# A minibinder against an isochorismatase-like domain-containing protein

The binder covered a surface of the target, an isochorismatase-like domain-containing protein from Pseudomonadota, that consisted mostly of loops, with contributions from helices and a strand. Exposed aromatic side chains lay there among serines, asparagines and positively charged residues. The binder, 85 residues long, met this surface mainly with its β-strands.

Target sequence: MLLRVDDARAFVFDPRGRVESAATPLAPRRPRLDGLRLGVLDNSKWNANKLLRGAVAALGERFAFGAVSYYVKHSFSKDAAPELIERIATECDILLTAIGDCGSCCSCCVRDSIALERRGLAAACIITTEFARETELTRAALGMPALQPVVIDHPVSSITAEEVAARVRQIEAQAVAVWTGAEATARG

Starting binder: GITKEQLKEIVEEVVKENYNLDDFKSEDGEYEFSDIYESPEDGKEYLVSVKAEEDEDGDLYVKGVQIWDYEDDEYYELPYLKIKR

All structures and changes in binding described here were computed, and none was measured. Mutations were always in the binder, and each trial was built on and compared with the best design so far.

## The binder's strands against the target's helix and loops

Trial 1 made W68E in strand 4, where the tryptophan had rested against target helix residues N49 and R53. Given this mutation, binding was expected to diminish, and the starting design was kept. The variant could not be placed on the target with confidence. Although glutamate might in principle pair with arginine, its charge apparently could not replace the broad surface of the indole ring.

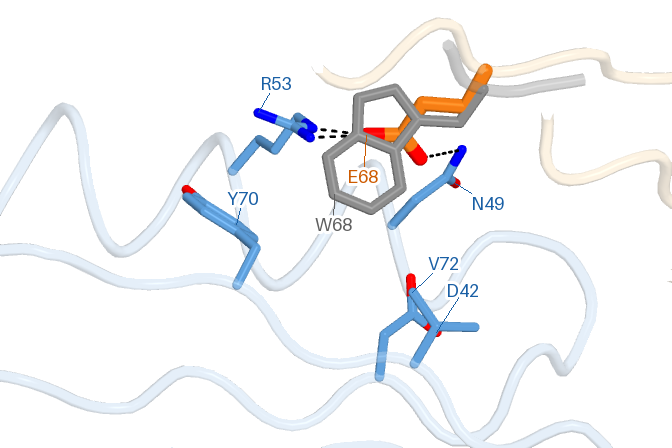
Binder mutation W68E, with the old side chain in gray, the new one in orange, and target D42, N49, R53, Y70 and V72 in blue. Each close-up shows one of several predicted models, with close polar atoms joined by dashes; only those that persist from model to model count as bonds in the text.

Trial 2 made S34A in strand 2, where the serine had touched and hydrogen-bonded to target S44. Placed in the best design so far, it left predicted binding about where it was and was not retained. Alanine kept the contact without the hydrogen bond, suggesting that the hydroxyl added little overall.

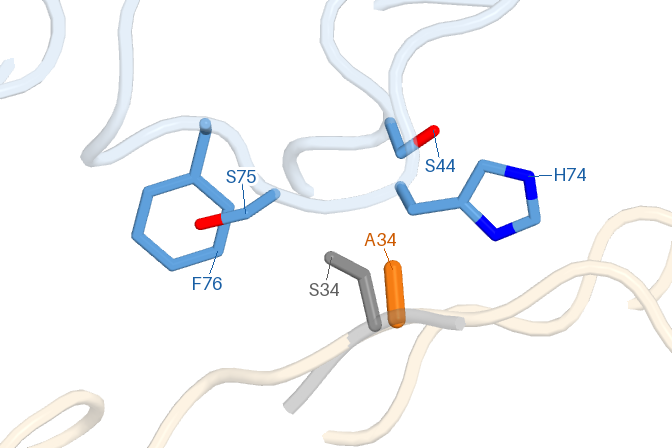
Binder mutation S34A with target S44, H74, S75 and F76.

Trial 3 combined D28Q+E32V. Binder D28, in a loop, had no lasting contact with the target. Binder E32, in strand 2, had lain against target K45 and F76, with a salt bridge to that lysine and a hydrogen bond to the backbone of target W46. Swapped in, the pair impaired modelled binding and was dropped.

The new glutamine found no steady partner, while the valine touched target K45 and W46 without polar bonds. Binder L47 gained contact with target N49, but binder S49 and Q66 lost their bonds to the target backbone, and binder E77 lost its salt bridge to target K50. Removal of the carboxylate at position 32 was the likelier cause, though the trial did not isolate it.

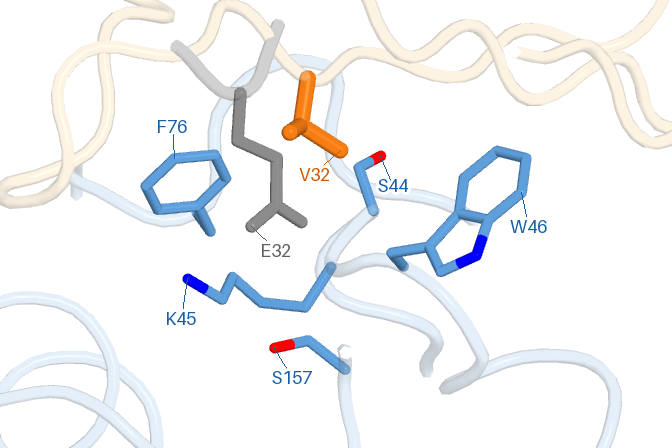
Binder mutation E32V with target S44, K45, W46, F76 and S157.

Trial 4 made E32K alone, reversing the charge of the glutamate paired with target K45. The variant showed poorer predicted binding and was set aside. No reliable arrangement of the complex emerged. A lysine facing another lysine probably turned attraction into repulsion, and together with the valine result this pointed to a preference for an acid here.

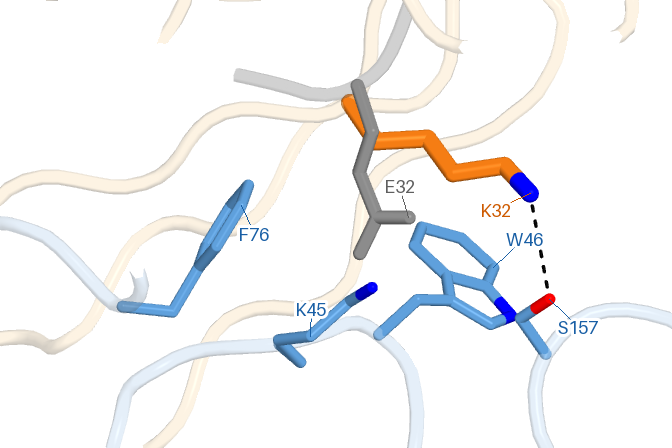
Binder mutation E32K with target K45, W46, F76 and S157.

Trial 5 combined F24W+E27L. Binder F24, in a loop, had only grazed target F76, and binder E27, in strand 1, had just reached target F131. With both mutations, binding was expected to be essentially unaltered, and neither was kept. The tryptophan had no stable contact, whereas the leucine settled against target F131 and H154. Binder W68 also reached target K50, and binder Y70 touched and hydrogen-bonded to target N49. The added contacts brought no clear predicted gain, for reasons the structure did not reveal.

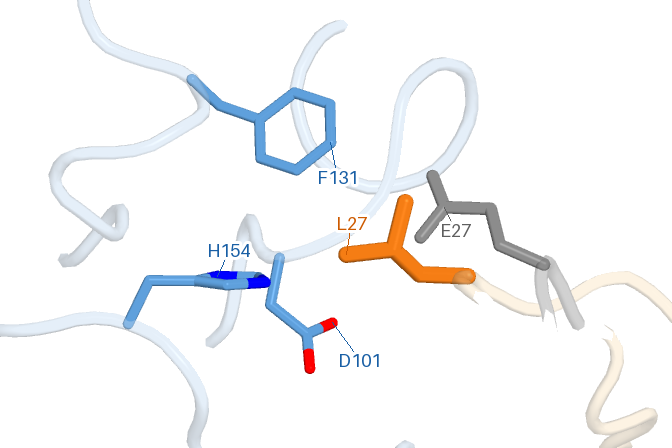
Binder mutation E27L with target D101, F131 and H154.

## Around the target's W46 loop and K50

Trial 6 combined S49F+E77W. Binder S49, in strand 3, had hydrogen-bonded to the backbone of target S44, and binder E77, in strand 5, had formed a salt bridge with target K50. In the best design so far, the pair shifted predicted binding very unfavorably and was discarded. The binder's position became uncertain. Phenylalanine may have crowded the target loop while tryptophan removed a charge pair, but their effects could not be separated.

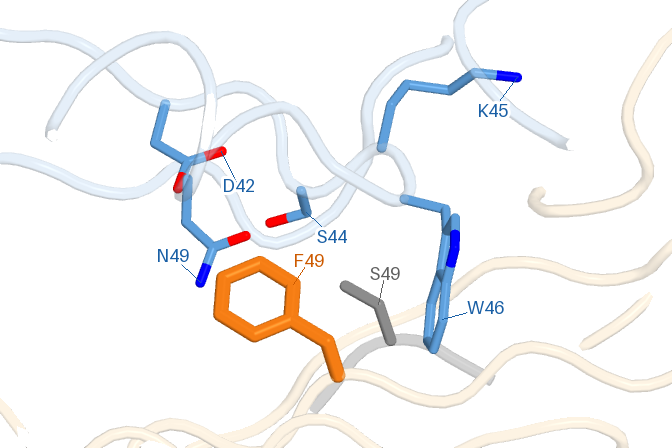
Binder mutation S49F with target D42, S44, K45, W46 and N49.

Trial 7 combined E27T+Q66L. Binder E27 had brushed target F131, while binder Q66, in strand 4, had leaned on target W46 and hydrogen-bonded to both the backbone and side chain of target N47. The change impaired computed binding and was not kept. No dependable contacts could be assigned. Leucine cannot reproduce the hydrogen bonds of an amide, which offered a plausible explanation, although the threonine may have contributed.

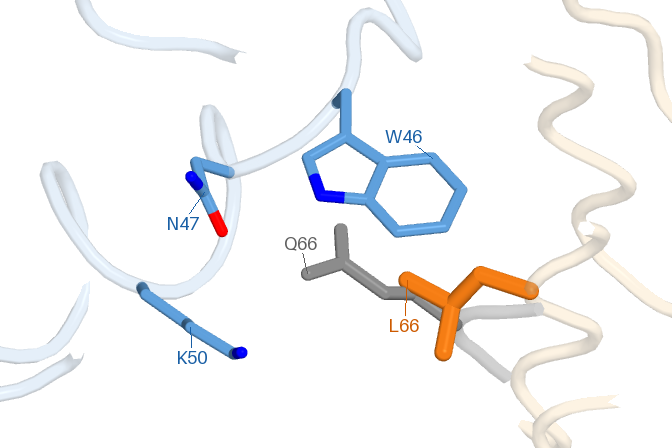
Binder mutation Q66L with target W46, N47 and K50.

Trial 8 made S49A, removing the hydroxyl that had bonded to the backbone of target S44. The variant showed better predicted binding and became the best design so far. Alanine sat against target W46. Binder S34 gained a hydrogen bond to the backbone of target S44, binder W68 and Y70 bonded to target N49, and binder E32 lost contact with target F76.

A small nonpolar group seemed to suit this spot. A hydroxyl must give up water to enter an interface, and its hydrogen bond does not always repay that cost. Limited room would also fit the earlier result with phenylalanine.

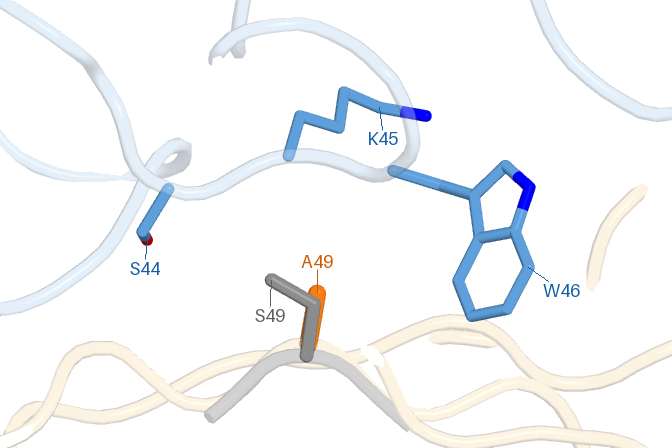
Binder mutation S49A with target S44, K45 and W46.

Trial 9 added Y75V+E77F, both in strand 5. Binder Y75 had lain along target K50, while binder E77 by then only skimmed target W46 and K50. Given these mutations, diminished binding was expected, and the S49A design stayed. The valine hardly reached target K50, and the phenylalanine had no consistent partner. The recently gained hydrogen bonds from binder S34 and W68 disappeared, as did the contact between binder I36 and target H74. The pair probably left the target lysine poorly covered, with neither a ring along its chain nor an acid near its tip.

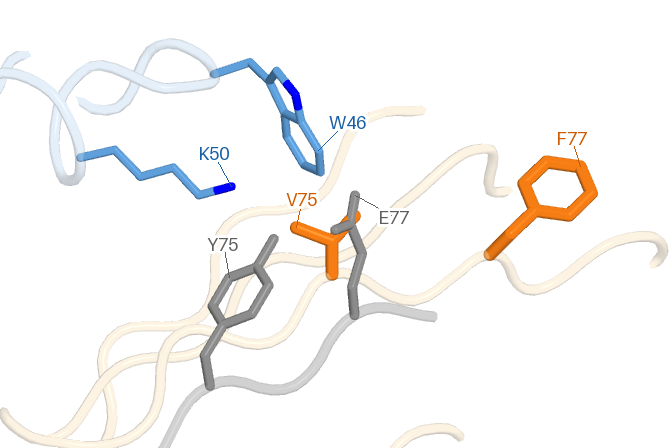
Binder mutations Y75V+E77F with target W46 and K50, the old binder laid onto the new pose.

## Beside the target's V72

Trial 10 made L47V in strand 3, where the leucine had contacted target S44 and V72. Placed in the best design so far, it shifted predicted binding favorably and was carried forward with S49A. Valine touched the same residues, and binder W68 lost its hydrogen bond to target N49, so the contacts did not explain the gain. The preference of β-branched residues for strands may have helped.

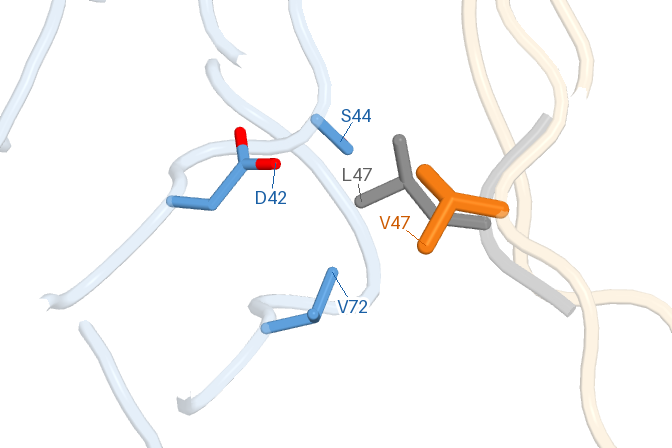
Binder mutation L47V with target D42, S44 and V72.

Trial 11 made I36P in strand 2, where the isoleucine had covered target V72 and H74. Once swapped in, it severely impaired modelled binding and was rejected. Proline still touched target H74 but no longer reached target V72. Besides losing that hydrophobic contact, it probably disturbed the strand, since proline restricts the backbone and lacks an amide hydrogen.

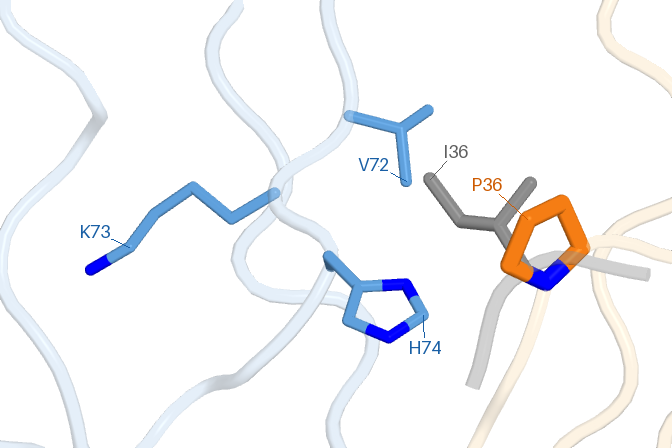
Binder mutation I36P with target V72, K73 and H74.

## Polar partners around the target's W46 and S157

Trial 12 made K51R in strand 3. The lysine had rested on target W46 and S157, hydrogen-bonding to the backbone and side chain of that serine. The variant showed roughly unchanged predicted binding, and lysine was retained. Arginine touched target W46, S157 and S158 but made neither hydrogen bond. Its wider contact may have offset the loss.

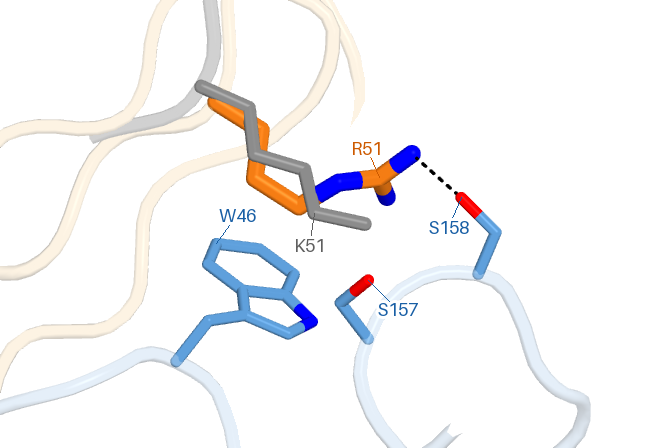
Binder mutation K51R with target W46, S157 and S158.

Trial 13 made Q66Y, replacing the glutamine that had touched target W46 and bonded to target N47. Given this mutation, binding was expected to fall sharply, and it was not adopted. The complex could not be modelled reliably. A bulky, rigid ring probably could not match the fit and hydrogen bonding of glutamine. Unlike the leucine trial, this one isolated position 66.

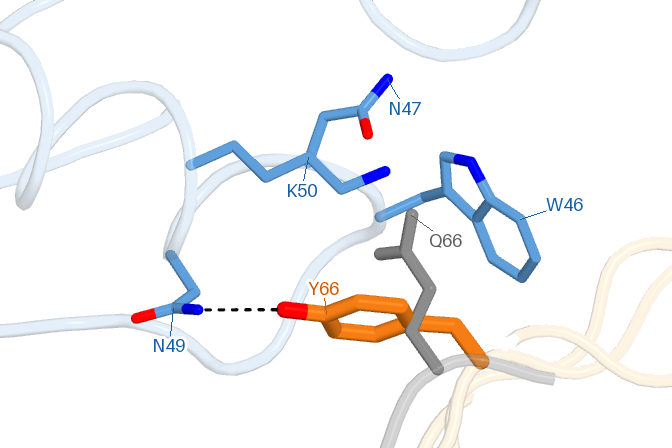
Binder mutation Q66Y with target W46, N47, N49 and K50.

Trial 14 combined K51N+Y70D. Binder K51 had spanned target W46 and S157. Binder Y70, in a loop, had by then hydrogen-bonded to target D42 and lain against target D42, N49, R53, Y70 and V72. Introduced into the best design so far, the pair caused a large unfavorable shift in predicted binding and was dropped. No trustworthy placement was found. Asparagine may have been too short to replace lysine, and aspartate may have been repelled by target D42 while covering less surface than tyrosine. Either could have dominated.

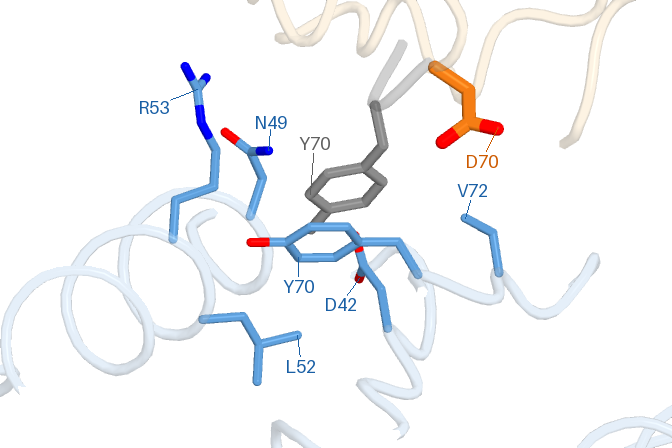
Binder mutation Y70D with target D42, N49, L52, R53, Y70 and V72, the variant laid onto the earlier design's pose.

Trial 15 combined E32K+Q66R. Binder E32 had held its salt bridge to target K45 and a hydrogen bond to target S157, while binder Q66 had engaged target W46 and N47. The swap greatly impaired computed binding and was discarded. The binding geometry was again unresolved. Both mutations brought positive charge toward a surface bearing target K45 and K50, and probably disrupted established polar bonds. The loss exceeded that of E32K alone, although the parent designs differed.

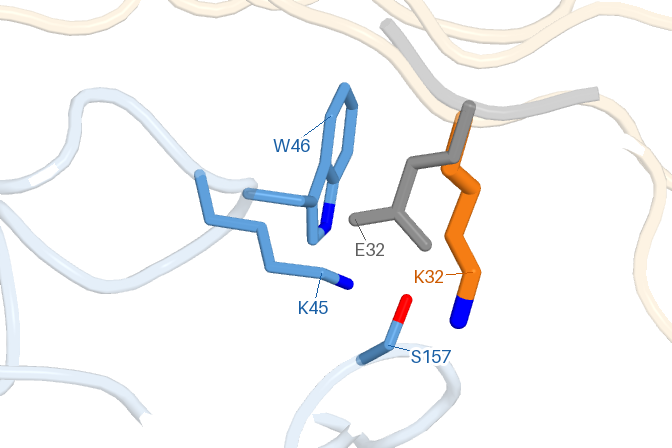
Binder mutation E32K with target K45, W46 and S157, the variant laid onto the earlier design's pose.

## The binder's sheet and its edge near the target's H154

Trial 16 combined V50L+V65A in strands 3 and 4, where both valines had only marginal contact with target W46. The variant showed better predicted binding, and both mutations joined the best design so far. The new side chains still only grazed that tryptophan, but in strand 1 binder K25 now touched target F76 and binder E27 hydrogen-bonded to target H154. Enlarging one side chain and shrinking another may have repacked the binder and adjusted how its sheet met the target. Neither mutation could be credited alone.

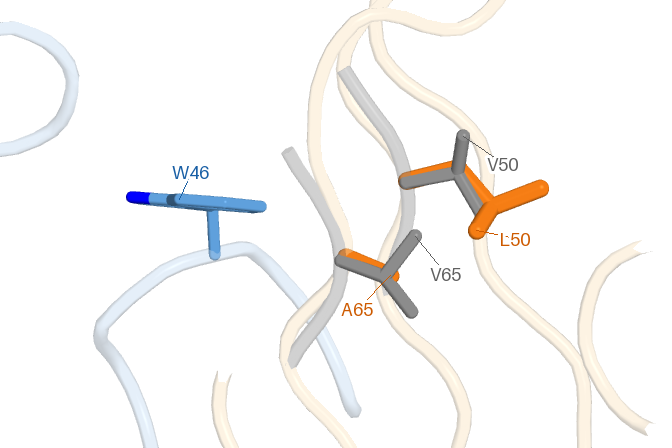
Binder mutations V50L+V65A with target W46.

Trial 17 combined E27G+D35E. Binder E27 had bonded to target H154, and binder D35, in strand 2, by then scarcely reached target H74. With this pair, weaker binding was expected, and it was not kept. Glycine made no persistent contact, the new glutamate remained peripheral to target H74, and binder K25 lost contact with target F76. The missing hydrogen bond and a more flexible strand 1 were plausible causes, though D35E could not be excluded.

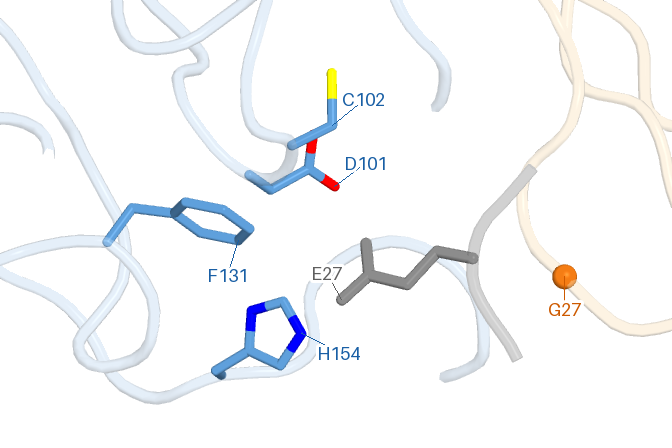
Binder mutation E27G with target D101, C102, F131 and H154.

## The whole interface

The best design overall came from trial 16 and carried L47V+S49A+V50L+V65A. Its predicted binding was far better than that of the starting design, and its interface was modelled with confidence.

Final binder: GITKEQLKEIVEEVVKENYNLDDFKSEDGEYEFSDIYESPEDGKEYVVALKAEEDEDGDLYVKGAQIWDYEDDEYYELPYLKIKR

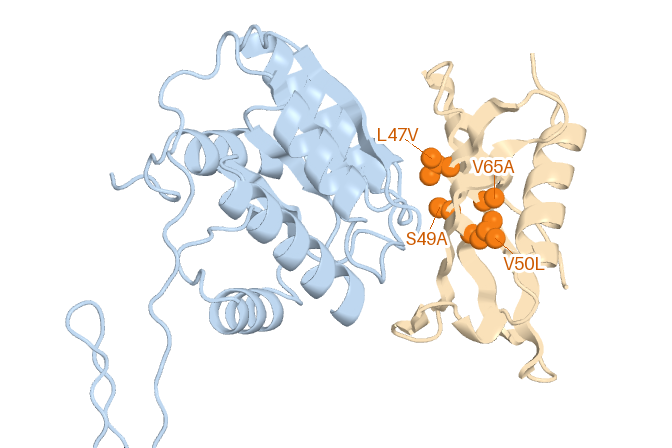
The final complex, with the target in pale blue, the binder in pale orange and the side chains that differ from the start as orange spheres.

The predictions favored a binder that fitted closely around target W46. On the binder, that meant a small nonpolar residue at 49, a glutamine at 66 to hydrogen-bond with target N47, and a long basic side chain at 51, either lysine or arginine, reaching target S157. Beside target V72, they favored β-branched hydrophobic residues, with isoleucine at binder position 36 and valine at 47. Leucine at 50 and alanine at 65 were favored as a pair, probably through an indirect effect.

The target's basic residues were best met by acids and aromatic rings: binder E32 against target K45, binder W68 against target N49 and R53, and, on the evidence of a paired change, binder Y75 and E77 against target K50. Support for binder E27 and Y70 also came only from paired changes, and the hydroxyl of binder S34 appeared dispensable in the starting design.

The predictions argued against positive charge at binder position 32, proline at 36, tyrosine at 66 and an acid at 68, and less directly against bulk at 49. Overall, they favored small adjustments in hydrophobic shape that preserved the main polar pairings.